Engineer: What surface does this 69-residue minibinder cover on its target, a nitroreductase from Pseudonocardiaceae?

Target sequence: MERTEIAAMNAAMTGRVLTMPAAPVPDGGYALRVLRTRGRRSGEPRDTPVGVVGHGGAEYVVAPVAARDWVRNLRATPGCTLLASDGGSERRAVEPGPGEAAAAVVTYLRAIDQPQALRAFPVPADASADDVAAHLGTIAVFRLDRD

Starting binder: MVELEDFSKETLIKFLKFFAKLAPPEEREEAEREIKDNMTKEEMEKLFDEFFEKYGQAWILNFGDQYQD

In silico complex, binder last:
Amino acid sequence: MERTEIAAMNAAMTGRVLTMPAAPVPDGGYALRVLRTRGRRSGEPRDTPVGVVGHGGAEYVVAPVAARDWVRNLRATPGCTLLASDGGSERRAVEPGPGEAAAAVVTYLRAIDQPQALRAFPVPADASADDVAAHLGTIAVFRLDRD
Amino acid sequence: MVELEDFSKETLIKFLKFFAKLAPPEEREEAEREIKDNMTKEEMEKLFDEFFEKYGQAWILNFGDQYQD
Repeated sequence: MERTEIAAMNAAMTGRVLTMPAAPVPDGGYALRVLRTRGRRSGEPRDTPVGVVGHGGAEYVVAPVAARDWVRNLRATPGCTLLASDGGSERRAVEPGPGEAAAAVVTYLRAIDQPQALRAFPVPADASADDVAAHLGTIAVFRLDRD
Repeated sequence: MVELEDFSKETLIKFLKFFAKLAPPEEREEAEREIKDNMTKEEMEKLFDEFFEKYGQAWILNFGDQYQD
């Protein structure tokens, strides 16, 4: 797939996710949102579809590998917006400690009902918290706190 | 904001074919058979929504914003 085709598909996916209403994601639940970050180099808003998982009364986003543009953007500028059909929720991204991060990832892996999607992760879908913790240098996790 | 109706039929067919490749192996032949050359644009948009529900997570996790700077 060419780079321009991937960008077009991402735009279509973003548009589809923006039609979905936002409700708080319950513990163990999963929902799609659009994450708006600030481009690290451009300063422009960058929108990407993400999965959000609920755990411990909080909401988390997970990248299977940290080499994603939205991960780099959040590390440079933690202020972000979760977008859905009813508008935006202003958030601040925090990288949790390893125990909390591993628990959020395990919850994320269990919430996904498309096991072929999880091939992007460096751990199997049934990974334990300990297995996940060993890979947190690769997997990126943010808790999205309300501003 | 870009909407599905903004894309040509040729582009929508490419999106559908890519989604089908993201299907689990046991579903892939069936997903490909749902993509028909004589579909109207509206039928393609409806199938996109069905494939989004089934395979959208695979796209998001494997291709998200990998090419943004």

Analyst: It covers the target's N-terminal helix, including M9, A12 and M13, the strand residues Y30, L32 and P49, and the regions around R68 and Q114. Binder helices 1 and 3 make most of the contacts, along with the C-terminal tail. All structures and outcomes here are computed predictions, with no binding measurements behind them.

Engineer: The first step pairs N62H in helix 3 with Y67L in the tail. What happens?

Analyst: Predicted affinity is higher. N62 hydrogen-bonded to the backbone of target A117; histidine bonds to that of Q116 and also rests against R119 and A120. Leucine keeps tyrosine's contacts with target R3 and I6 and adds A7. Either could be responsible, and both carry forward into the current lead.

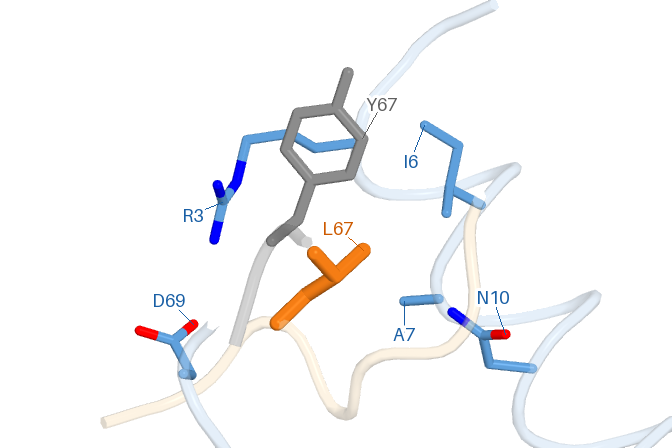
Y67L near target R3, I6 and A7, with the old side chain gray, the new one orange and target residues blue. In every panel, a dashed line is a polar contact in that particular model; a bond that most other predictions lack is treated as absent in the text.

Engineer: And G64Q, at the start of the tail?

Analyst: The design is much less likely to bind, by the model. Glycine's backbone hydrogen-bonded to target R68 and W70. Glutamine bonds to T48, P49 and W70 instead, losing the R68 link. A side chain here probably disturbs the close backbone fit.

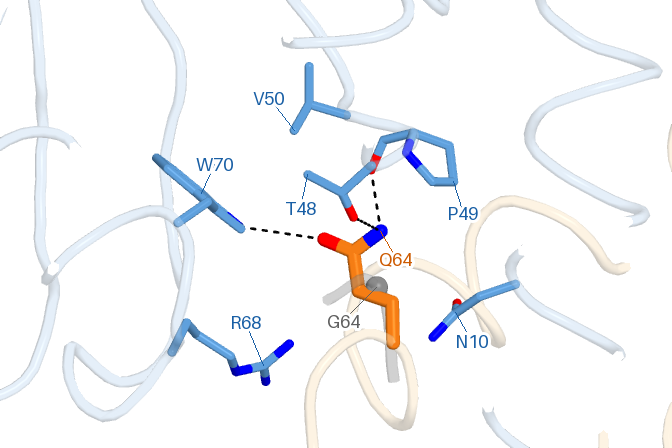
G64Q among target T48, P49, R68 and W70.

Engineer: What about F15W in helix 1 with Q57V in helix 3?

Analyst: Predicted affinity falls sharply. Tryptophan touches the same target residues as phenylalanine: A8, M9 and A12. Valine stays against target Y30 but loses glutamine's hydrogen bonds to D113 and Q114. Those lost bonds or the bulkier ring could explain it.

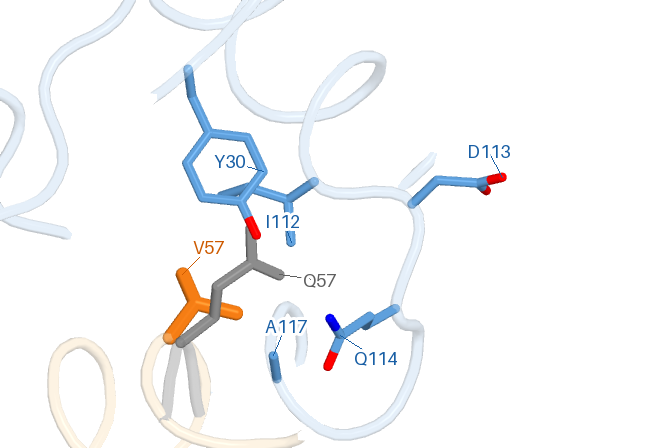
Q57V beside target Y30, I112, D113 and Q114.

Engineer: How do L61D in helix 3 and D69Q at the binder's tip fare?

Analyst: Predicted affinity is far lower. L61 sat among target P64, Y108, I112, A117 and F121. Aspartate bonds to Y108 but loses I112 and F121, and a charge is probably costly in such nonpolar surroundings. The binder's tip also loses its salt bridge to target R46 and hydrogen bonds around R40, so the causes are entangled.

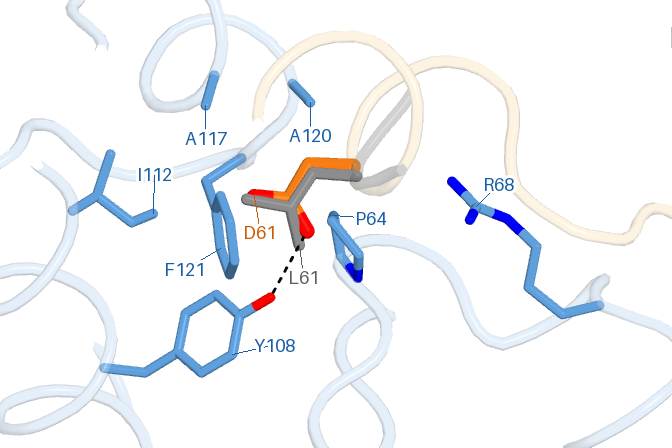
L61D among target P64, Y108, I112, A117 and F121.

Engineer: Suppose helix 3 takes Q57N and H62D.

Analyst: That design is less likely to bind, by the model. The shorter asparagine bonds to target Y30 and no longer reaches D113 or Q114. Aspartate trades histidine's Q116 bond and packing for a salt bridge with target R119. The new interactions apparently fail to repay the combined losses.

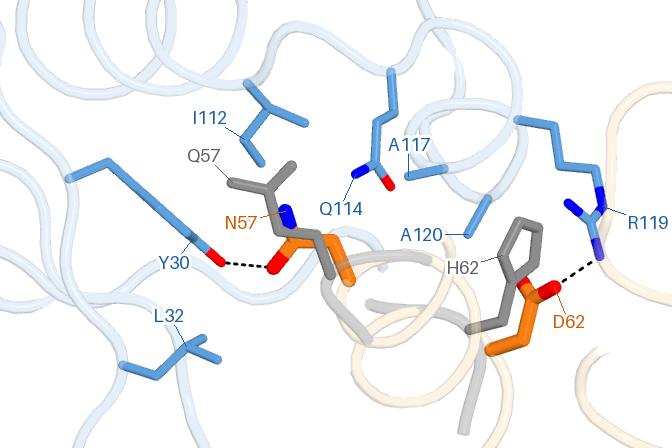
Q57N and H62D near target Y30, Q114, R119 and A120.

Engineer: What comes of F18Y in helix 1 together with L61F?

Analyst: Predicted affinity drops a long way. Tyrosine gains a hydrogen bond to target E5 but loses contact with M9. Phenylalanine keeps all of leucine's partners, while nearby binder residues lose bonds to target D113 and Q114. The ring may crowd the pocket, though neither substitution is isolated.

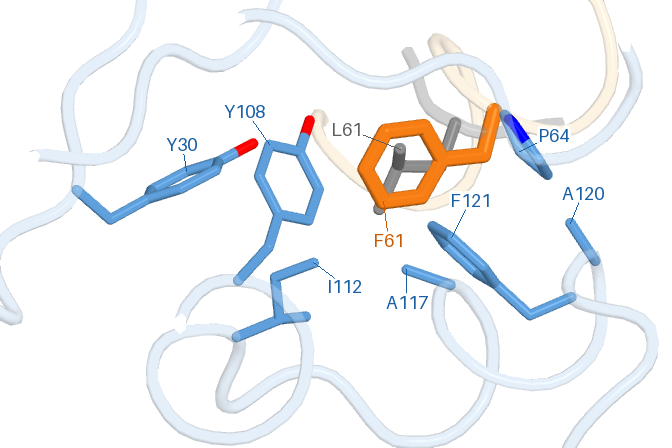
L61F among target P64, Y108, I112 and F121.

Engineer: And D65N in the tail?

Analyst: Predicted affinity is essentially unchanged. Asparagine removes a negative charge close to target D69, but gives up hydrogen bonds to the backbone of target D69 and W70. The effects may cancel, and the current lead keeps aspartate.

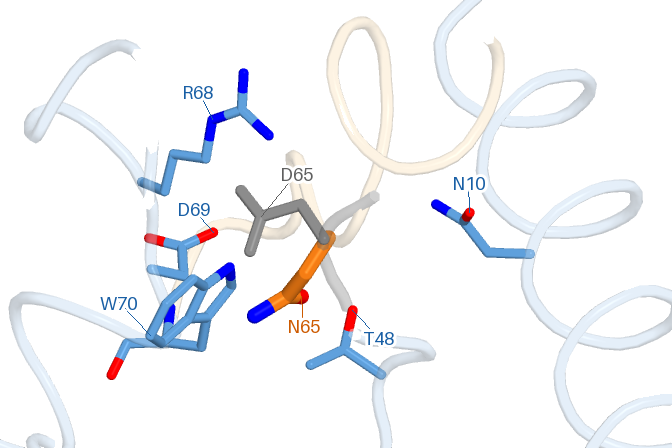
D65N near target T48, R68, D69 and W70.

Engineer: What does F48N do in helix 3?

Analyst: By the model, binding becomes much less likely. Phenylalanine lay against target M9 and A12, whereas asparagine finds no lasting partner. A small polar group presumably leaves this hydrophobic patch poorly covered.

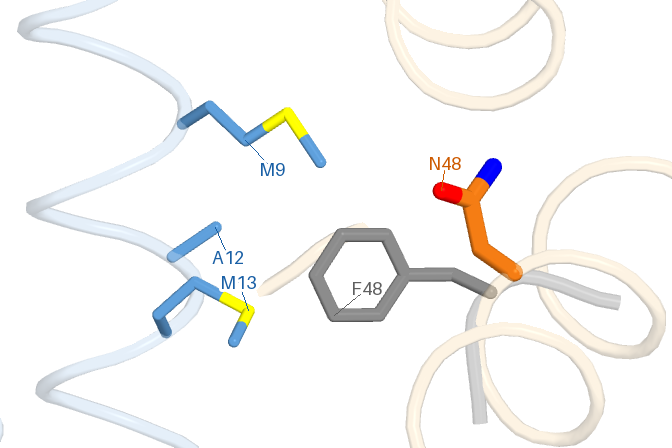
F48N facing target M9, A12 and M13.

Engineer: How about M1I at the binder's N-terminus with F52W in helix 3?

Analyst: The pair has much lower predicted affinity. Isoleucine still touches target L18, and tryptophan keeps M13, R16, V17, M20 and L32. However, binder F15 and F48 both lose target A12. The larger ring might push the helices apart, but the two substitutions cannot be separated.

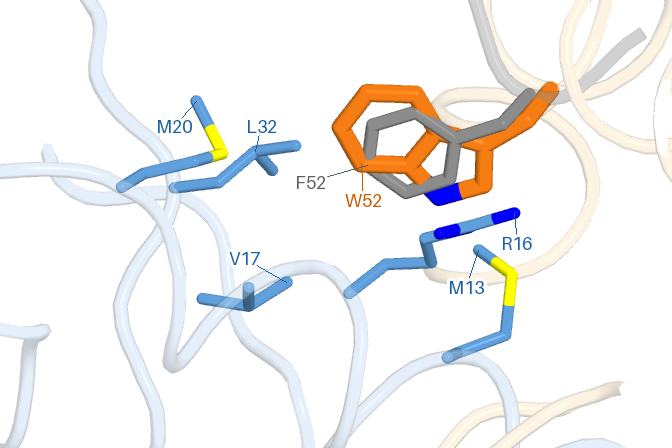
F52W against target M13, R16, V17, M20 and L32.

Engineer: And V2E, in the binder's opening loop?

Analyst: Predicted affinity stays about level. Valine and glutamate both only graze target A11 and G15, which suggests this position contributes little. The current lead keeps valine.

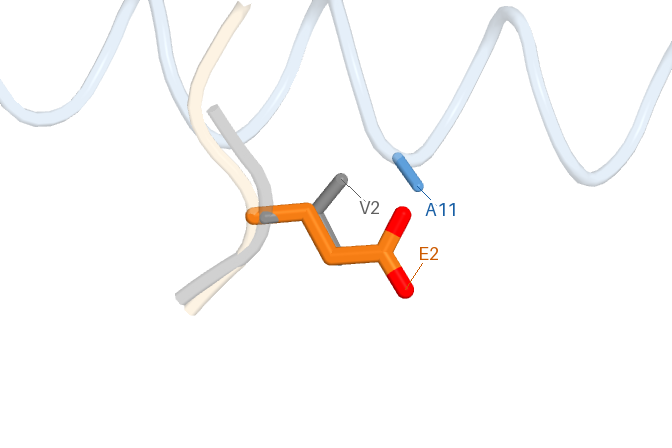
V2E near target A11.

Engineer: What does D69Q do alone?

Analyst: Predicted affinity is lower. The binder's aspartate had a salt bridge with target R46 and hydrogen bonds to R40, R41, S42 and N73. Neutral glutamine leaves that positively charged region and just brushes R3. The decline is smaller than with L61D included, suggesting L61D carries its own cost.

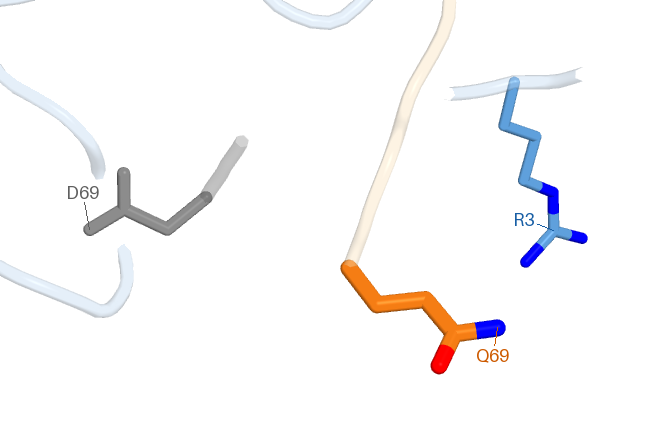
D69Q near target R3, with the old binder laid onto the new pose.

Engineer: What follows from F19W in helix 1 plus W59N in helix 3?

Analyst: The model makes this design far less likely to bind. Position 19 keeps target M9 and M13. W59 spanned target M1, I6, M9 and M13 and hydrogen-bonded to N10, while asparagine retains only M13. That loss is a plausible cause, although F19W may contribute.

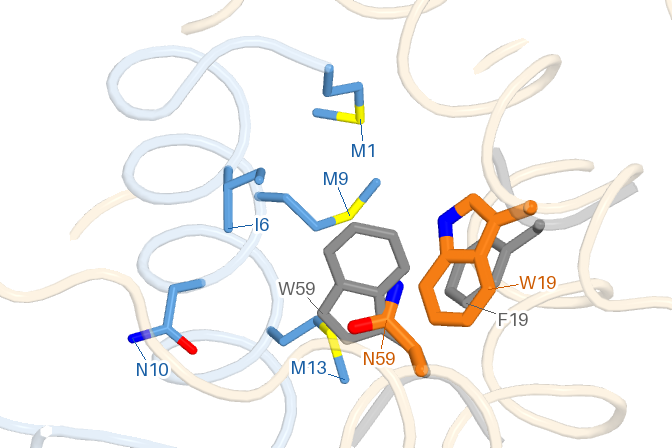
W59N and F19W near target M1, I6, M9, N10 and M13.

Engineer: And W59V by itself?

Analyst: It lowers predicted affinity. Valine keeps target M9 and M13 but misses M1, I6 and the N10 bond. Being hydrophobic seems insufficient here without tryptophan's reach and its ring NH.

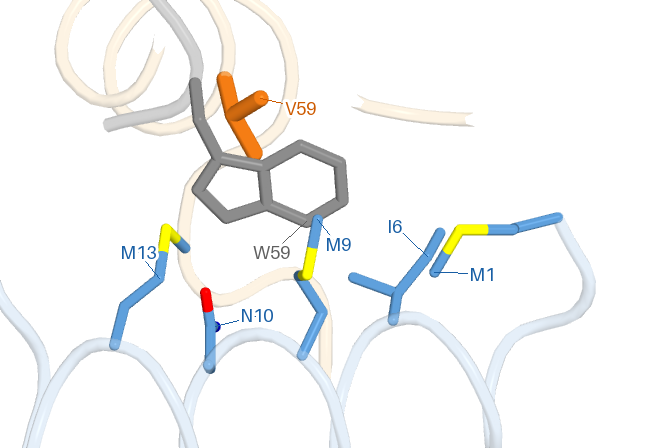
W59V facing target M1, I6, M9, N10 and M13.

Engineer: What about A23Q, in the loop after helix 1?

Analyst: Binding is less likely, by the model. Alanine hardly reached target Q116, and glutamine now lies against it. Binder P24 loses target P115 and the tail loses contacts too, but these changes offer no clear explanation.

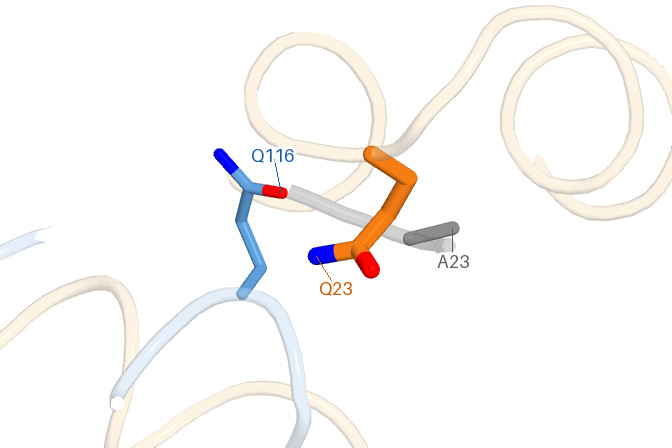
A23Q beside target Q116.

Engineer: How does L67G in the tail turn out?

Analyst: Predicted affinity rises. Leucine's contacts with target R3, I6 and A7 give way to a backbone-to-backbone hydrogen bond with the strand residue D47. Binder Q66 also gains bonds to target T48 and N73. Glycine's flexibility probably lets the tail settle along the strand, and it joins the current lead.

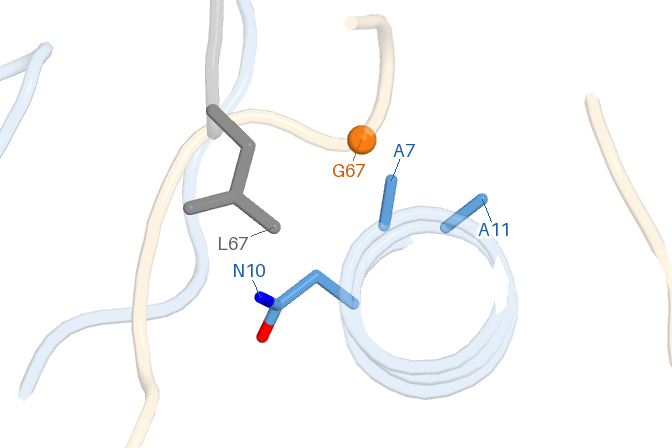
L67G with target A7, N10 and A11, the old binder laid onto the new pose.

Engineer: And F15M in helix 1?

Analyst: Predicted affinity is much lower. Methionine touches target A8, M9 and A12 just as phenylalanine did, so the local contacts don't explain it. A rigid ring may fit this surface better or support the binder's own fold.

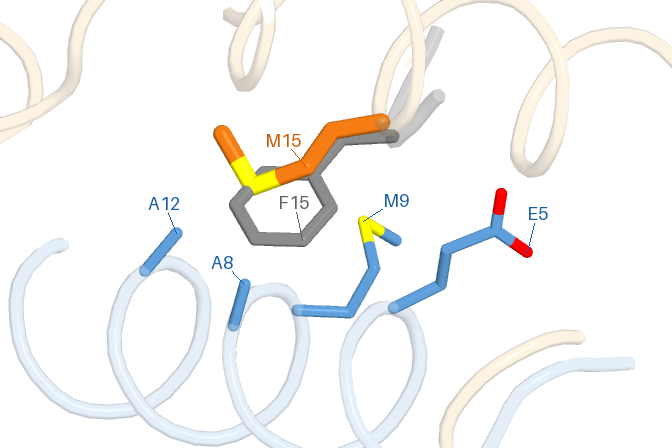
F15M against target E5, A8, M9 and A12.

Engineer: What if F15M comes with L61H?

Analyst: This design too is far less likely to bind, by the model. Methionine keeps the same partners, while histidine bonds to target Y108 and loses I112. Since F15M alone causes a large predicted drop, histidine's share is unclear.

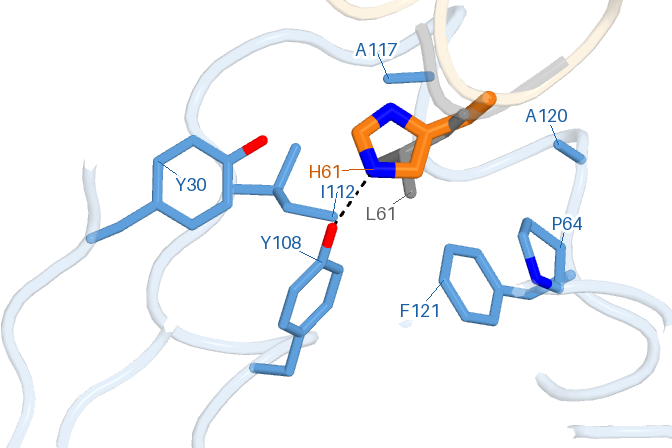
L61H among target P64, Y108, I112 and F121.

Engineer: And F15M with F63Y, at the end of helix 3?

Analyst: Predicted affinity is lower than the current lead's. Methionine now touches only target M9. Tyrosine keeps the backbone bond to target N10 but loses phenylalanine's contacts with M1 and I6. The decline is milder than for F15M alone, which these contacts don't account for.

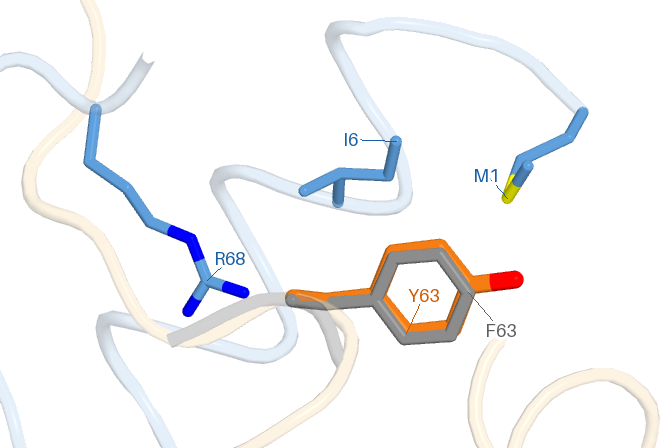
F63Y near target M1, I6 and R68.

Engineer: Which design comes out best overall?

Analyst: The one carrying N62H and Y67G, the latter reached by way of leucine. Its predicted affinity is far higher than the starting binder's, and its interface is modelled with confidence.

Final binder: MVELEDFSKETLIKFLKFFAKLAPPEEREEAEREIKDNMTKEEMEKLFDEFFEKYGQAWILHFGDQGQD

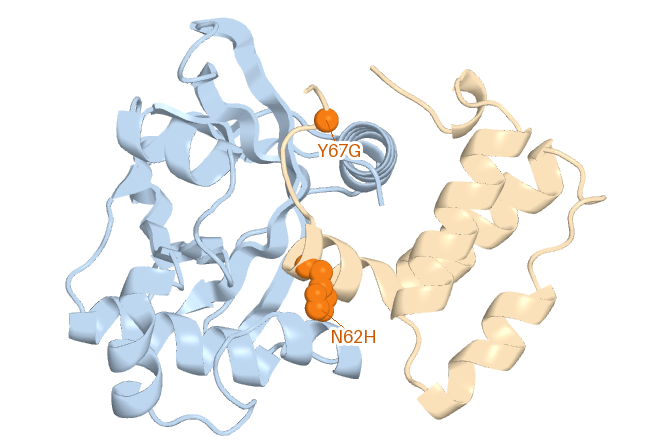
The final complex, with the target pale blue, the binder pale orange and side chains that differ from the start as orange spheres.

Engineer: So what does this target want from a binder?

Analyst: The predictions favor aromatic cover for the target's N-terminal helix, especially binder F15, F48 and W59, with F18, F19 and F52 alongside. Binder L61 fills the pocket by target Y108 and F121, Q57 bonds to the backbone of D113 and Q114, and H62 lies against R119 and A120. The evidence for those three, and for F18, F19 and F52, comes only from paired substitutions.

In the tail, the predictions favor glycine at 64 and 67, where the backbone makes the hydrogen bonds, and aspartate over glutamine at 69, although that residue's contacts shift in the final design. Positions 2 and 65 tolerate the replacements tried. The predictions argue against shrinking the aromatic anchors, putting a charge in the position 61 pocket, or lengthening the side chain at 23 or 64, even when it adds contacts.